# Maturing a minibinder against an anti-anti-sigma factor

The target is an anti-anti-sigma factor from Actinophytocola, a member of a protein family that helps bacteria control transcription. Everything said here about structure, binding and ranking comes from computation; nothing was measured.

Target sequence: MSHETVPVTDWETVHEYLTIRRVRERQDLQRVIPVGEIDLCTAPILREALADADVVPNLVVDLSQVDFLALIGVQVLQAARTRRTTANQRLVLTAPTAAAQRVLSLTDAAAELEIYLSTRSALSALSPVRS

Starting minibinder, 94 residues: MSKKLTKEEKRKKRQGAMLLKIIDWIIEQNGGMTPEEAKEKAGIELIAEKLGVSEESVAKLFESEDKEKTLMELAEKVNNSPNYLIVDNEFYNR

Computed backbone of the complex, before any changes:
Amino acid sequence: MSHETVPVTDWETVHEYLTIRRVRERQDLQRVIPVGEIDLCTAPILREALADADVVPNLVVDLSQVDFLALIGVQVLQAARTRRTTANQRLVLTAPTAAAQRVLSLTDAAAELEIYLSTRSALSALSPVRS
Amino acid sequence: MSKKLTKEEKRKKRQGAMLLKIIDWIIEQNGGMTPEEAKEKAGIELIAEKLGVSEESVAKLFESEDKEKTLMELAEKVNNSPNYLIVDNEFYNR
């Protein structure tokens, strides 16, 4: 299969204090990379980006660039996880900043959300078994 | 020269400003409630329900002389609300 047919699609949604980067790592895996702050002002931007990924069975939400995460943002992640679990799909979080990790730990979400400390580890864990 | 706002102070100001827009939208969507009607018990109850915060917090906003500060404080409560479910795609897609 030529590189021209590889289904990797990258695009951004740019907002004043939240940018959503999207990288199609594989045909079956979408990485969503919020950059900036997630609060009442920006949570719906994240919600839309996660919903857009519903057509892909594996979703990695990379939190390495999230400087501020309000509990409303955790609710967006929990809702996406619930929706995907019901559809027999995967959602994992990766590489949370100290600020994001602190907020995730304050809620029952930490027990329900699958969190990897490294994006590389998550991508490896979601890879098909090689022959 | 004036003191430069910290990143946190800027965040709180924009959150307060956004919350005001959200409250105005809630009032508009519910039969074109007048600002006077919104300050009454039924209006306060509706706003509090939609925002997932206490009625006391909403009433404090209407009673405050420093609206900006009170909006920033209420926005912090909304950010931390476990039940902020109601102002969703309709407002943000406007």

The starting design was modelled with its first helix lying along the target's Glu37 to Cys41 loop. Binder residues Lys7, Arg11 and Arg14 formed salt bridges with target Asp67 and Glu37, while Gln15, Met18 and Leu19 sat against target Asp39, Leu40 and Cys41. A second contact region came from helix 5, where binder Ala75, Asn79 and Asn80 met target Leu40, Ala70, Leu71 and Ile72. The loop after it touched target Ile72 and Gln75, and binder Tyr92, near the end of the chain, reached target Leu40 and Pro44.

Each trial below made two substitutions in the parent sequence, meaning the best-ranked design so far. A variant became the new parent only if it ranked higher.

Trial 1. The substitutions were leucine 19 to phenylalanine and asparagine 80 to aspartate. Predicted affinity was lower, and the parent sequence stayed. In the parent, Leu19 on helix 1 rested against target Leu40, and Asn80 on helix 5 against target Leu71. The variant gave no reliable placement, so its new contacts are unknown. One possible reason is that aspartate brings a charge to hydrophobic Leu71, but the two changes cannot be separated.

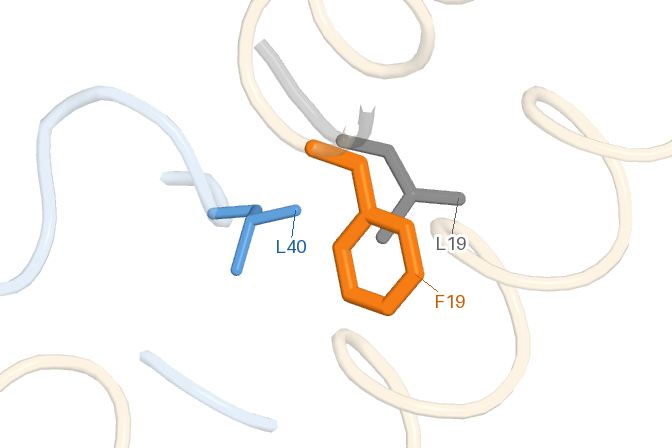
Leucine 19 to phenylalanine beside target Leu40, with the old side chain gray, the new one orange and the target residue blue. The close-ups each come from a single predicted structure, whose polar contacts are dashed; the text follows the consensus of the predictions, so the two can differ.

Trial 2. Arginine 11 to asparagine was combined with methionine 18 to glutamine, both on helix 1. The variant ranked much lower, so the parent was unchanged. Arg11 had paired with target Glu37 and lain against target Phe68; Met18 had covered target Cys41. No dependable pose came back. Asparagine carries no charge to pair with Glu37, which may account for part of the drop.

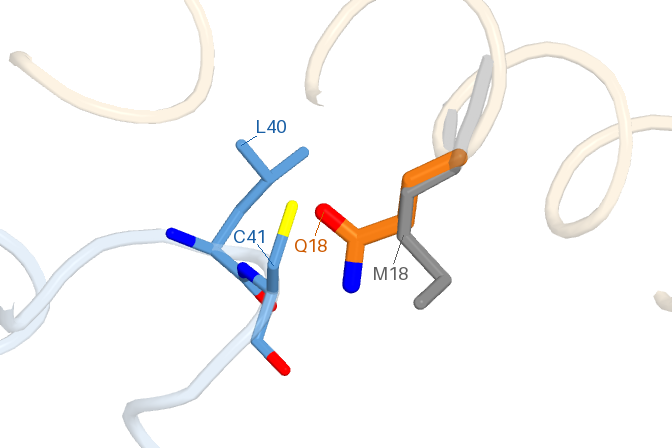
Methionine 18 to glutamine near target Leu40 and Cys41, with the variant laid onto the earlier design's pose.

Trial 3. Here arginine 14 became lysine and tyrosine 84 became phenylalanine. The predicted effect was negative, and neither change was kept. Lys14 still touched target Tyr17, but its salt bridge went to target Glu16 instead of Glu37. Phe84 kept the contact with target Ile72 that Tyr84 had made. Elsewhere, binder Asn79 lost a backbone hydrogen bond to Ile72. The exchanged charge partner may have mattered, though the contacts do not settle it.

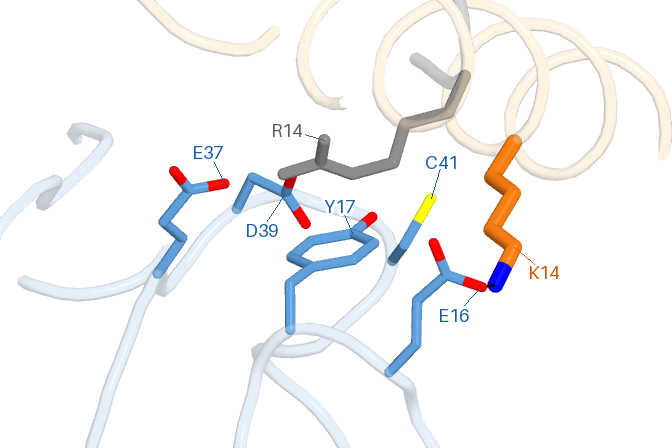
Arginine 14 to lysine, with target Glu16, Tyr17, Glu37, Asp39 and Cys41.

Trial 4. Glutamine 15 to tyrosine was paired with asparagine 80 to isoleucine. Predicted affinity was far lower, leaving the parent in place. Gln15 had hydrogen-bonded to target Asp39 and nestled against Leu40 and Cys41, while Asn80 had met Leu71. The variant's position could not be modelled with confidence. Tyrosine is much bulkier than glutamine, so it may have fitted poorly in that space.

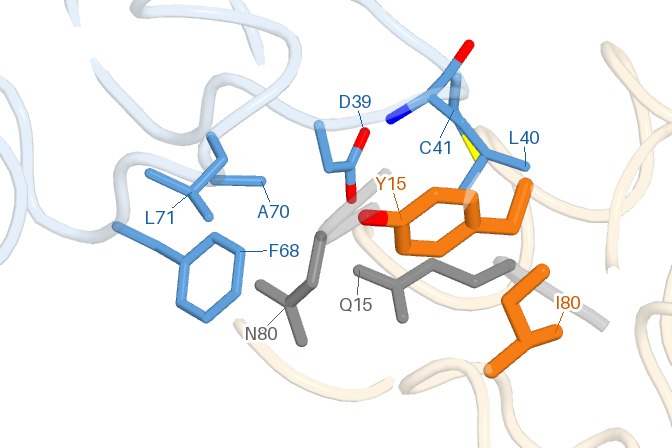
Glutamine 15 to tyrosine and asparagine 80 to isoleucine, laid onto the earlier design's pose, with target Asp39, Leu40, Cys41, Phe68, Ala70 and Leu71.

Trial 5. The pair was methionine 18 to leucine and serine 81 to valine. It ranked lower than the parent, which was retained. Leu18 touched target Leu40 as well as Cys41, and binder Lys7, Arg11 and Arg14 each gained a contact. Val81, however, lacked the backbone hydrogen bond that Ser81 had made to target Gln75. That loss may have counted, but the added contacts point the other way and the result is not clearly explained.

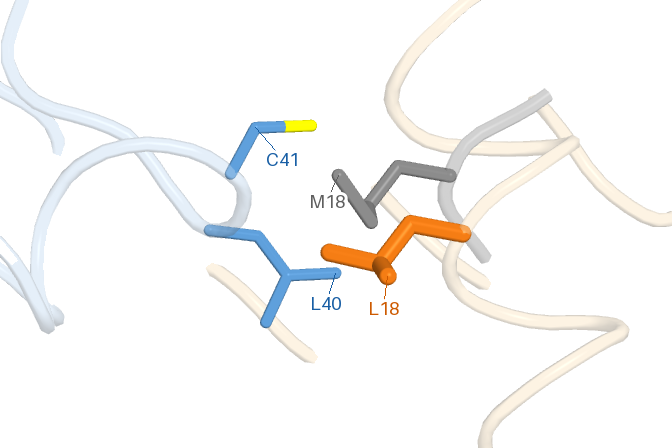
Methionine 18 to leucine beside target Leu40 and Cys41.

Trial 6. Two lysines entered helix 1, replacing arginine 11 and glutamine 15. The predicted effect was negative, and the parent sequence carried on. The residues replaced had supplied the salt bridge to target Glu37 and the hydrogen bond to target Asp39. No trustworthy pose emerged. Since lysine 11 keeps the positive charge, loss of charge cannot be the reason there, and the contacts offer no other.

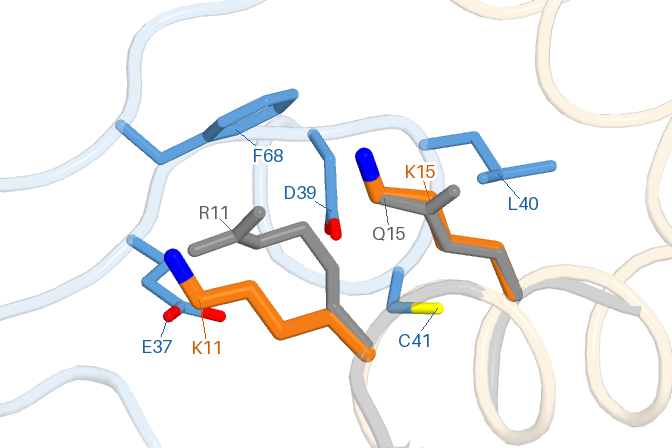
Arginine 11 to lysine and glutamine 15 to lysine, laid onto the earlier design's pose, with target Glu37, Asp39, Leu40, Cys41 and Phe68.

Trial 7. Lysine 7 to tyrosine and alanine 75 to isoleucine were made together. Predicted affinity was lower, so both were dropped. Lys7, near the start of helix 1, had formed a salt bridge with target Asp67; Ala75 on helix 5 had sat closely against target Leu40. The new placement was uncertain. Tyrosine cannot replace lysine's charge opposite Asp67, a plausible cost, though the larger isoleucine may have contributed too.

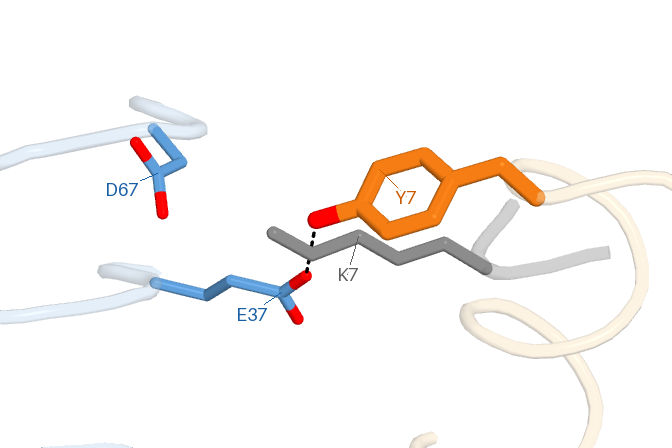
Lysine 7 to tyrosine, with target Glu37 and Asp67.

Trial 8. Methionine 18 to phenylalanine was joined with proline 82 to arginine. This variant ranked higher and became the parent sequence, carrying both changes forward. Phe18 reached target Leu40 in addition to Cys41, and binder Ile22 also gained Leu40, while Gln15 lost it. Arg82 made only marginal contact with target Gln75, giving up proline's backbone hydrogen bond. The larger hydrophobic ring at position 18 may have helped, but the arginine cannot be ruled out as the source.

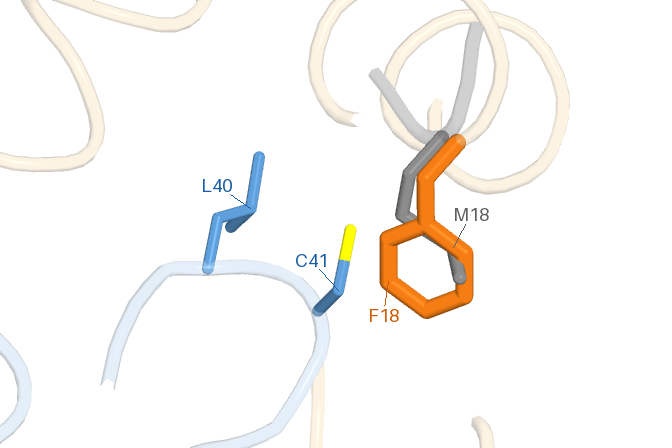
Methionine 18 to phenylalanine beside target Leu40 and Cys41.

Trial 9. On helix 1, arginine 11 became lysine and isoleucine 22 became methionine. Predicted affinity was far lower, and the parent stayed. Arg11 had paired with target Glu37 and covered Phe68; Ile22 had touched Leu40. The variant yielded no firm pose. Both substitutions are conservative in charge or polarity, so the old contacts do not explain so large a fall.

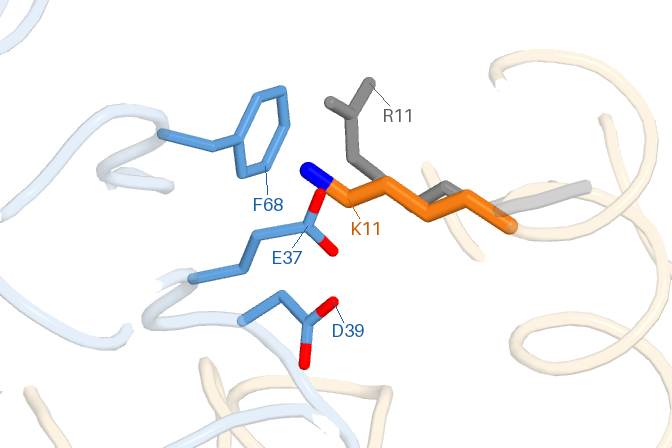
Arginine 11 to lysine, laid onto the earlier design's pose, with target Glu37, Asp39 and Phe68.

Trial 10. Arginine 11 to tryptophan came with phenylalanine 18 to aspartate. The predicted effect was strongly negative, and the parent was kept. Before the change, Arg11 bridged to target Glu37 and Phe18 lay on Leu40 and Cys41. Where the altered side chains would sit is unclear. A likely reason is mismatched character: an uncharged ring facing an acid, and a charged acid facing a hydrophobic patch.

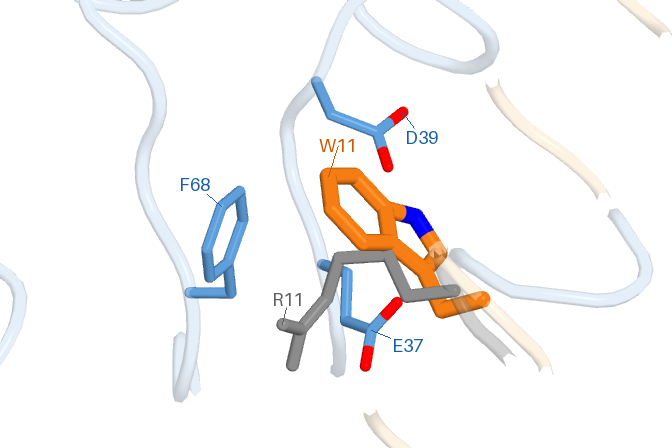
Arginine 11 to tryptophan, laid onto the earlier design's pose, with target Glu37, Asp39 and Phe68.

Trial 11. This time arginine 11 became proline and phenylalanine 18 returned to methionine. The variant ranked much lower and was set aside. The same parent contacts were at stake: Arg11 with target Glu37 and Phe68, Phe18 with Leu40 and Cys41. No pose could be relied on. Proline has no charge for Glu37, which may be part of the cause; methionine 18 had already served in the starting design.

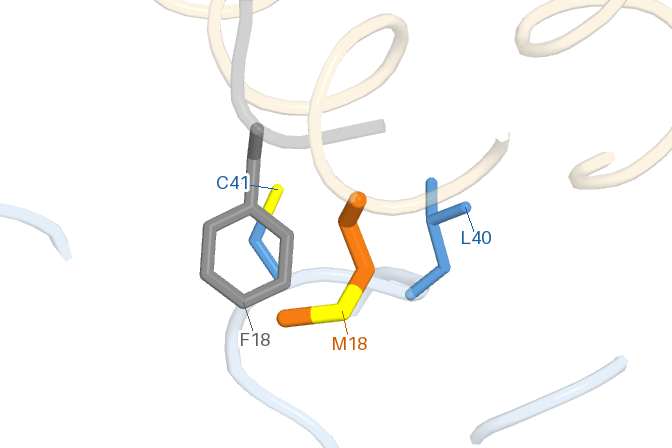
Phenylalanine 18 to methionine beside target Leu40 and Cys41.

Trial 12. The substitutions were phenylalanine 18 to isoleucine and asparagine 79 to histidine. Predicted affinity was far lower, with no change of parent. Asn79 on helix 5 had hydrogen-bonded through its side chain to the backbone of target Leu40, touched Ala70, and shared backbone hydrogen bonds with Leu71 and Ile72. The variant's pose was too uncertain to show what replaced them. Histidine's greater size may have disturbed this close fit, but isoleucine 18 changed at the same time.

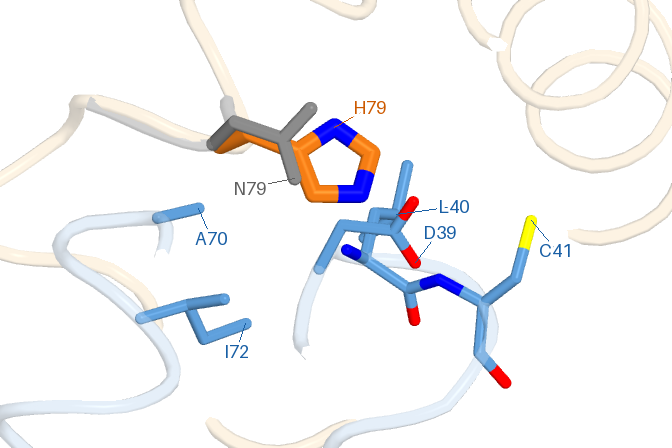
Asparagine 79 to histidine, laid onto the earlier design's pose, with target Asp39, Leu40, Cys41, Ala70 and Ile72.

Trial 13. Asparagine 83 to alanine was tried with asparagine 89 to arginine. The variant ranked higher, and both substitutions joined the parent sequence. Ala83 came only marginally near target Ile72 and Gln75, and Arg89 held no steady contact where Asn89 had hydrogen-bonded to target Arg47. The whole pose shifted: binder Gln15 and Ala75 gained Leu40 and Asn80 gained Leu71, while Phe18, Ile22 and Asn79 lost Leu40. These mixed changes do not explain the gain.

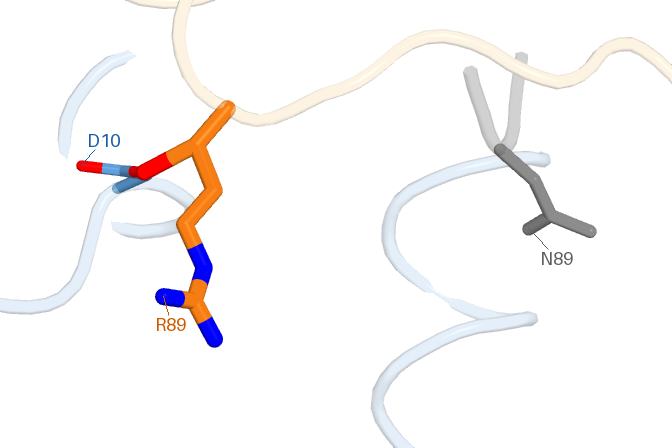
Asparagine 89 to arginine near target Asp10, with the old binder laid onto the new pose.

Trial 14. Leucine 85 to lysine and arginine 89 to tyrosine followed. Predicted affinity was lower, and the parent remained. Leu85 had sat against target Leu40 and Ile72, whereas Lys85 found no lasting partner; position 89 had none before or after. The pose moved again, with binder Asp88 gaining a salt bridge to target Arg47 and Asn80 losing Leu71. Placing a charged side chain where a hydrophobic one had been is a plausible cause.

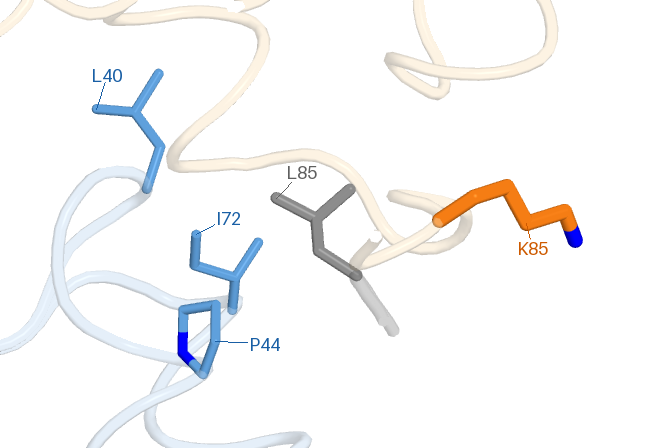
Leucine 85 to lysine, with target Leu40, Pro44 and Ile72.

Trial 15. Asparagine 80 to phenylalanine was combined with tyrosine 92 to leucine. The variant ranked far lower, so neither was adopted. Phe80 left target Leu71 for Phe68 and Ala70. Tyr92 had hydrogen-bonded to the backbone of target Cys41 and lain on Pro44 and Ile45; Leu92 kept Pro44 but turned to Trp11. The binder also shifted. Leucine has no polar group to replace tyrosine's side-chain hydrogen bond, which may explain some of the loss.

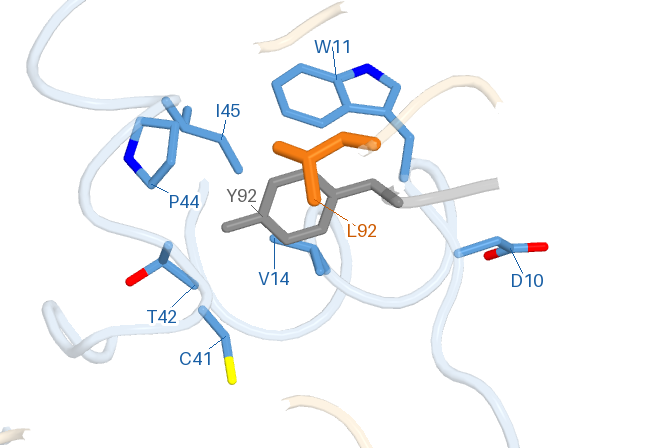
Tyrosine 92 to leucine, with target Asp10, Trp11, Val14, Cys41, Thr42, Pro44 and Ile45.

Trial 16. Helix 1 took arginine 14 to lysine and phenylalanine 18 to valine. The predicted effect was strongly negative, and the parent held. Arg14 had bridged to target Glu37 and touched Tyr17, and Phe18 had covered Cys41. No secure placement was obtained. Valine is smaller and lacks the ring, so it may have left Cys41 less well covered, though lysine 14 may share the responsibility.

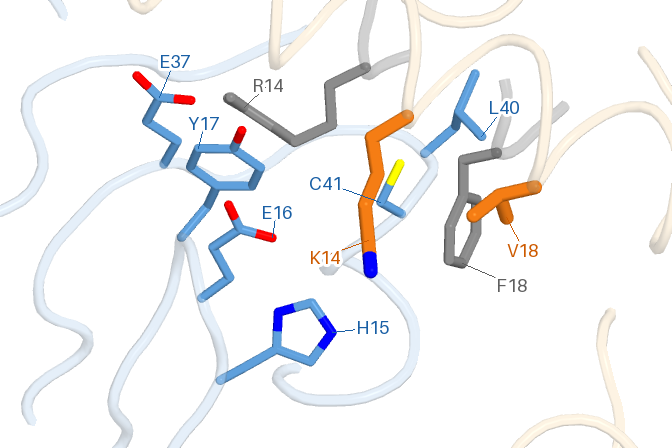
Arginine 14 to lysine and phenylalanine 18 to valine, with target His15, Glu16, Tyr17, Glu37, Leu40 and Cys41.

Trial 17. Tyrosine 84 to glutamine was made with isoleucine 86 to glutamate. Predicted affinity was higher, and both changes were carried forward. Tyr84 had rested on target Arg47, Val76 and Ala79; Gln84 instead made a backbone hydrogen bond to Arg47. Residue 86 stayed at the margin of Arg47 in both designs. Glutamate's negative charge near that arginine may be favorable, but no salt bridge was seen and the two effects are not separated.

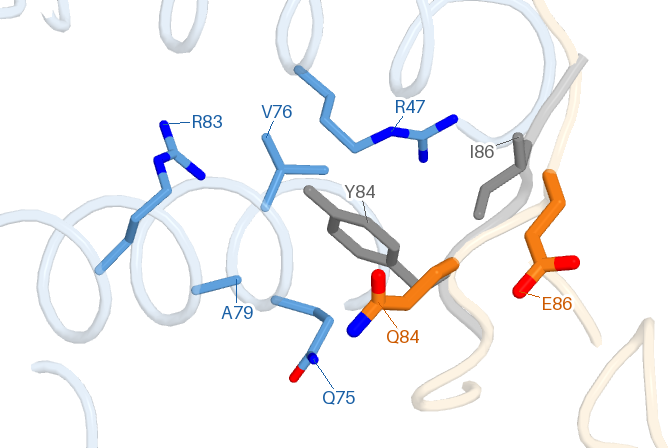
Tyrosine 84 to glutamine and isoleucine 86 to glutamate, with target Arg47, Gln75, Val76, Ala79 and Arg83.

The best design overall was the one from trial 17, ranked far higher than the start by prediction. It carries phenylalanine 18, arginine 82, alanine 83, glutamine 84, glutamate 86 and arginine 89. In its confidently modelled interface, Phe18 meets target His15 and Cys41, Arg82 hydrogen-bonds to Gln75, and Arg89 forms a salt bridge with Glu48.

Final sequence: MSKKLTKEEKRKKRQGAFLLKIIDWIIEQNGGMTPEEAKEKAGIELIAEKLGVSEESVAKLFESEDKEKTLMELAEKVNNSRAQLEVDREFYNR

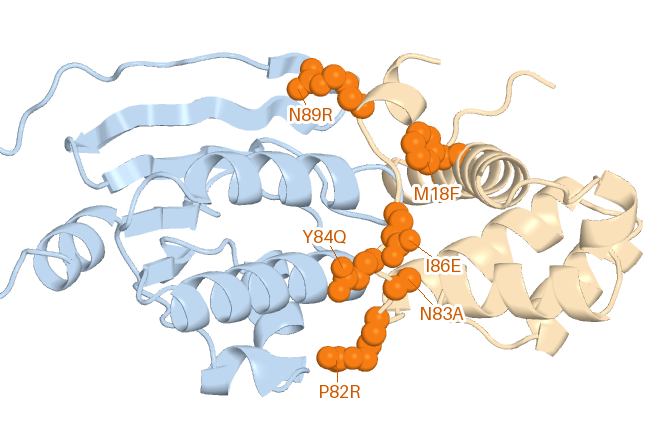
The whole final complex, with the target pale blue, the binder pale orange and the side chains that differ from the start as orange spheres.

## What this target wants from a binder

The predictions favor a first helix that presents positive charge to the target's acids: lysine at 7 for Asp67, and arginine at 11 and 14 for Glu37. Every replacement tried at 11 ranked lower, lysine included, as did lysine at 14, though always alongside another change. Glutamine at 15 suits Asp39 and its neighbors better than the tyrosine or lysine pairs did. Position 18 wants a hydrophobic side chain, with phenylalanine in the best designs; pairs that put a polar, acidic or smaller branched residue there all ranked lower.

On helix 5, the predictions favor keeping alanine at 75 and asparagine at 79 and 80, beside Leu40, Ala70 and Leu71. Farther along, leucine at 85 suits the hydrophobic Leu40 and Ile72, and tyrosine at 92 combines a hydrogen bond with contact to Pro44 and Ile45. The stretch from 82 to 84, with 86 and 89, accepted polar, small or charged residues in higher-ranked variants.

What to avoid, on these predictions, is losing positive charge opposite Glu37 or Asp67, placing charge against the hydrophobic patch, or crowding the close contacts of helix 5. Because substitutions always came in pairs, each of these lessons remains an inference about a position, not a proven effect of one residue.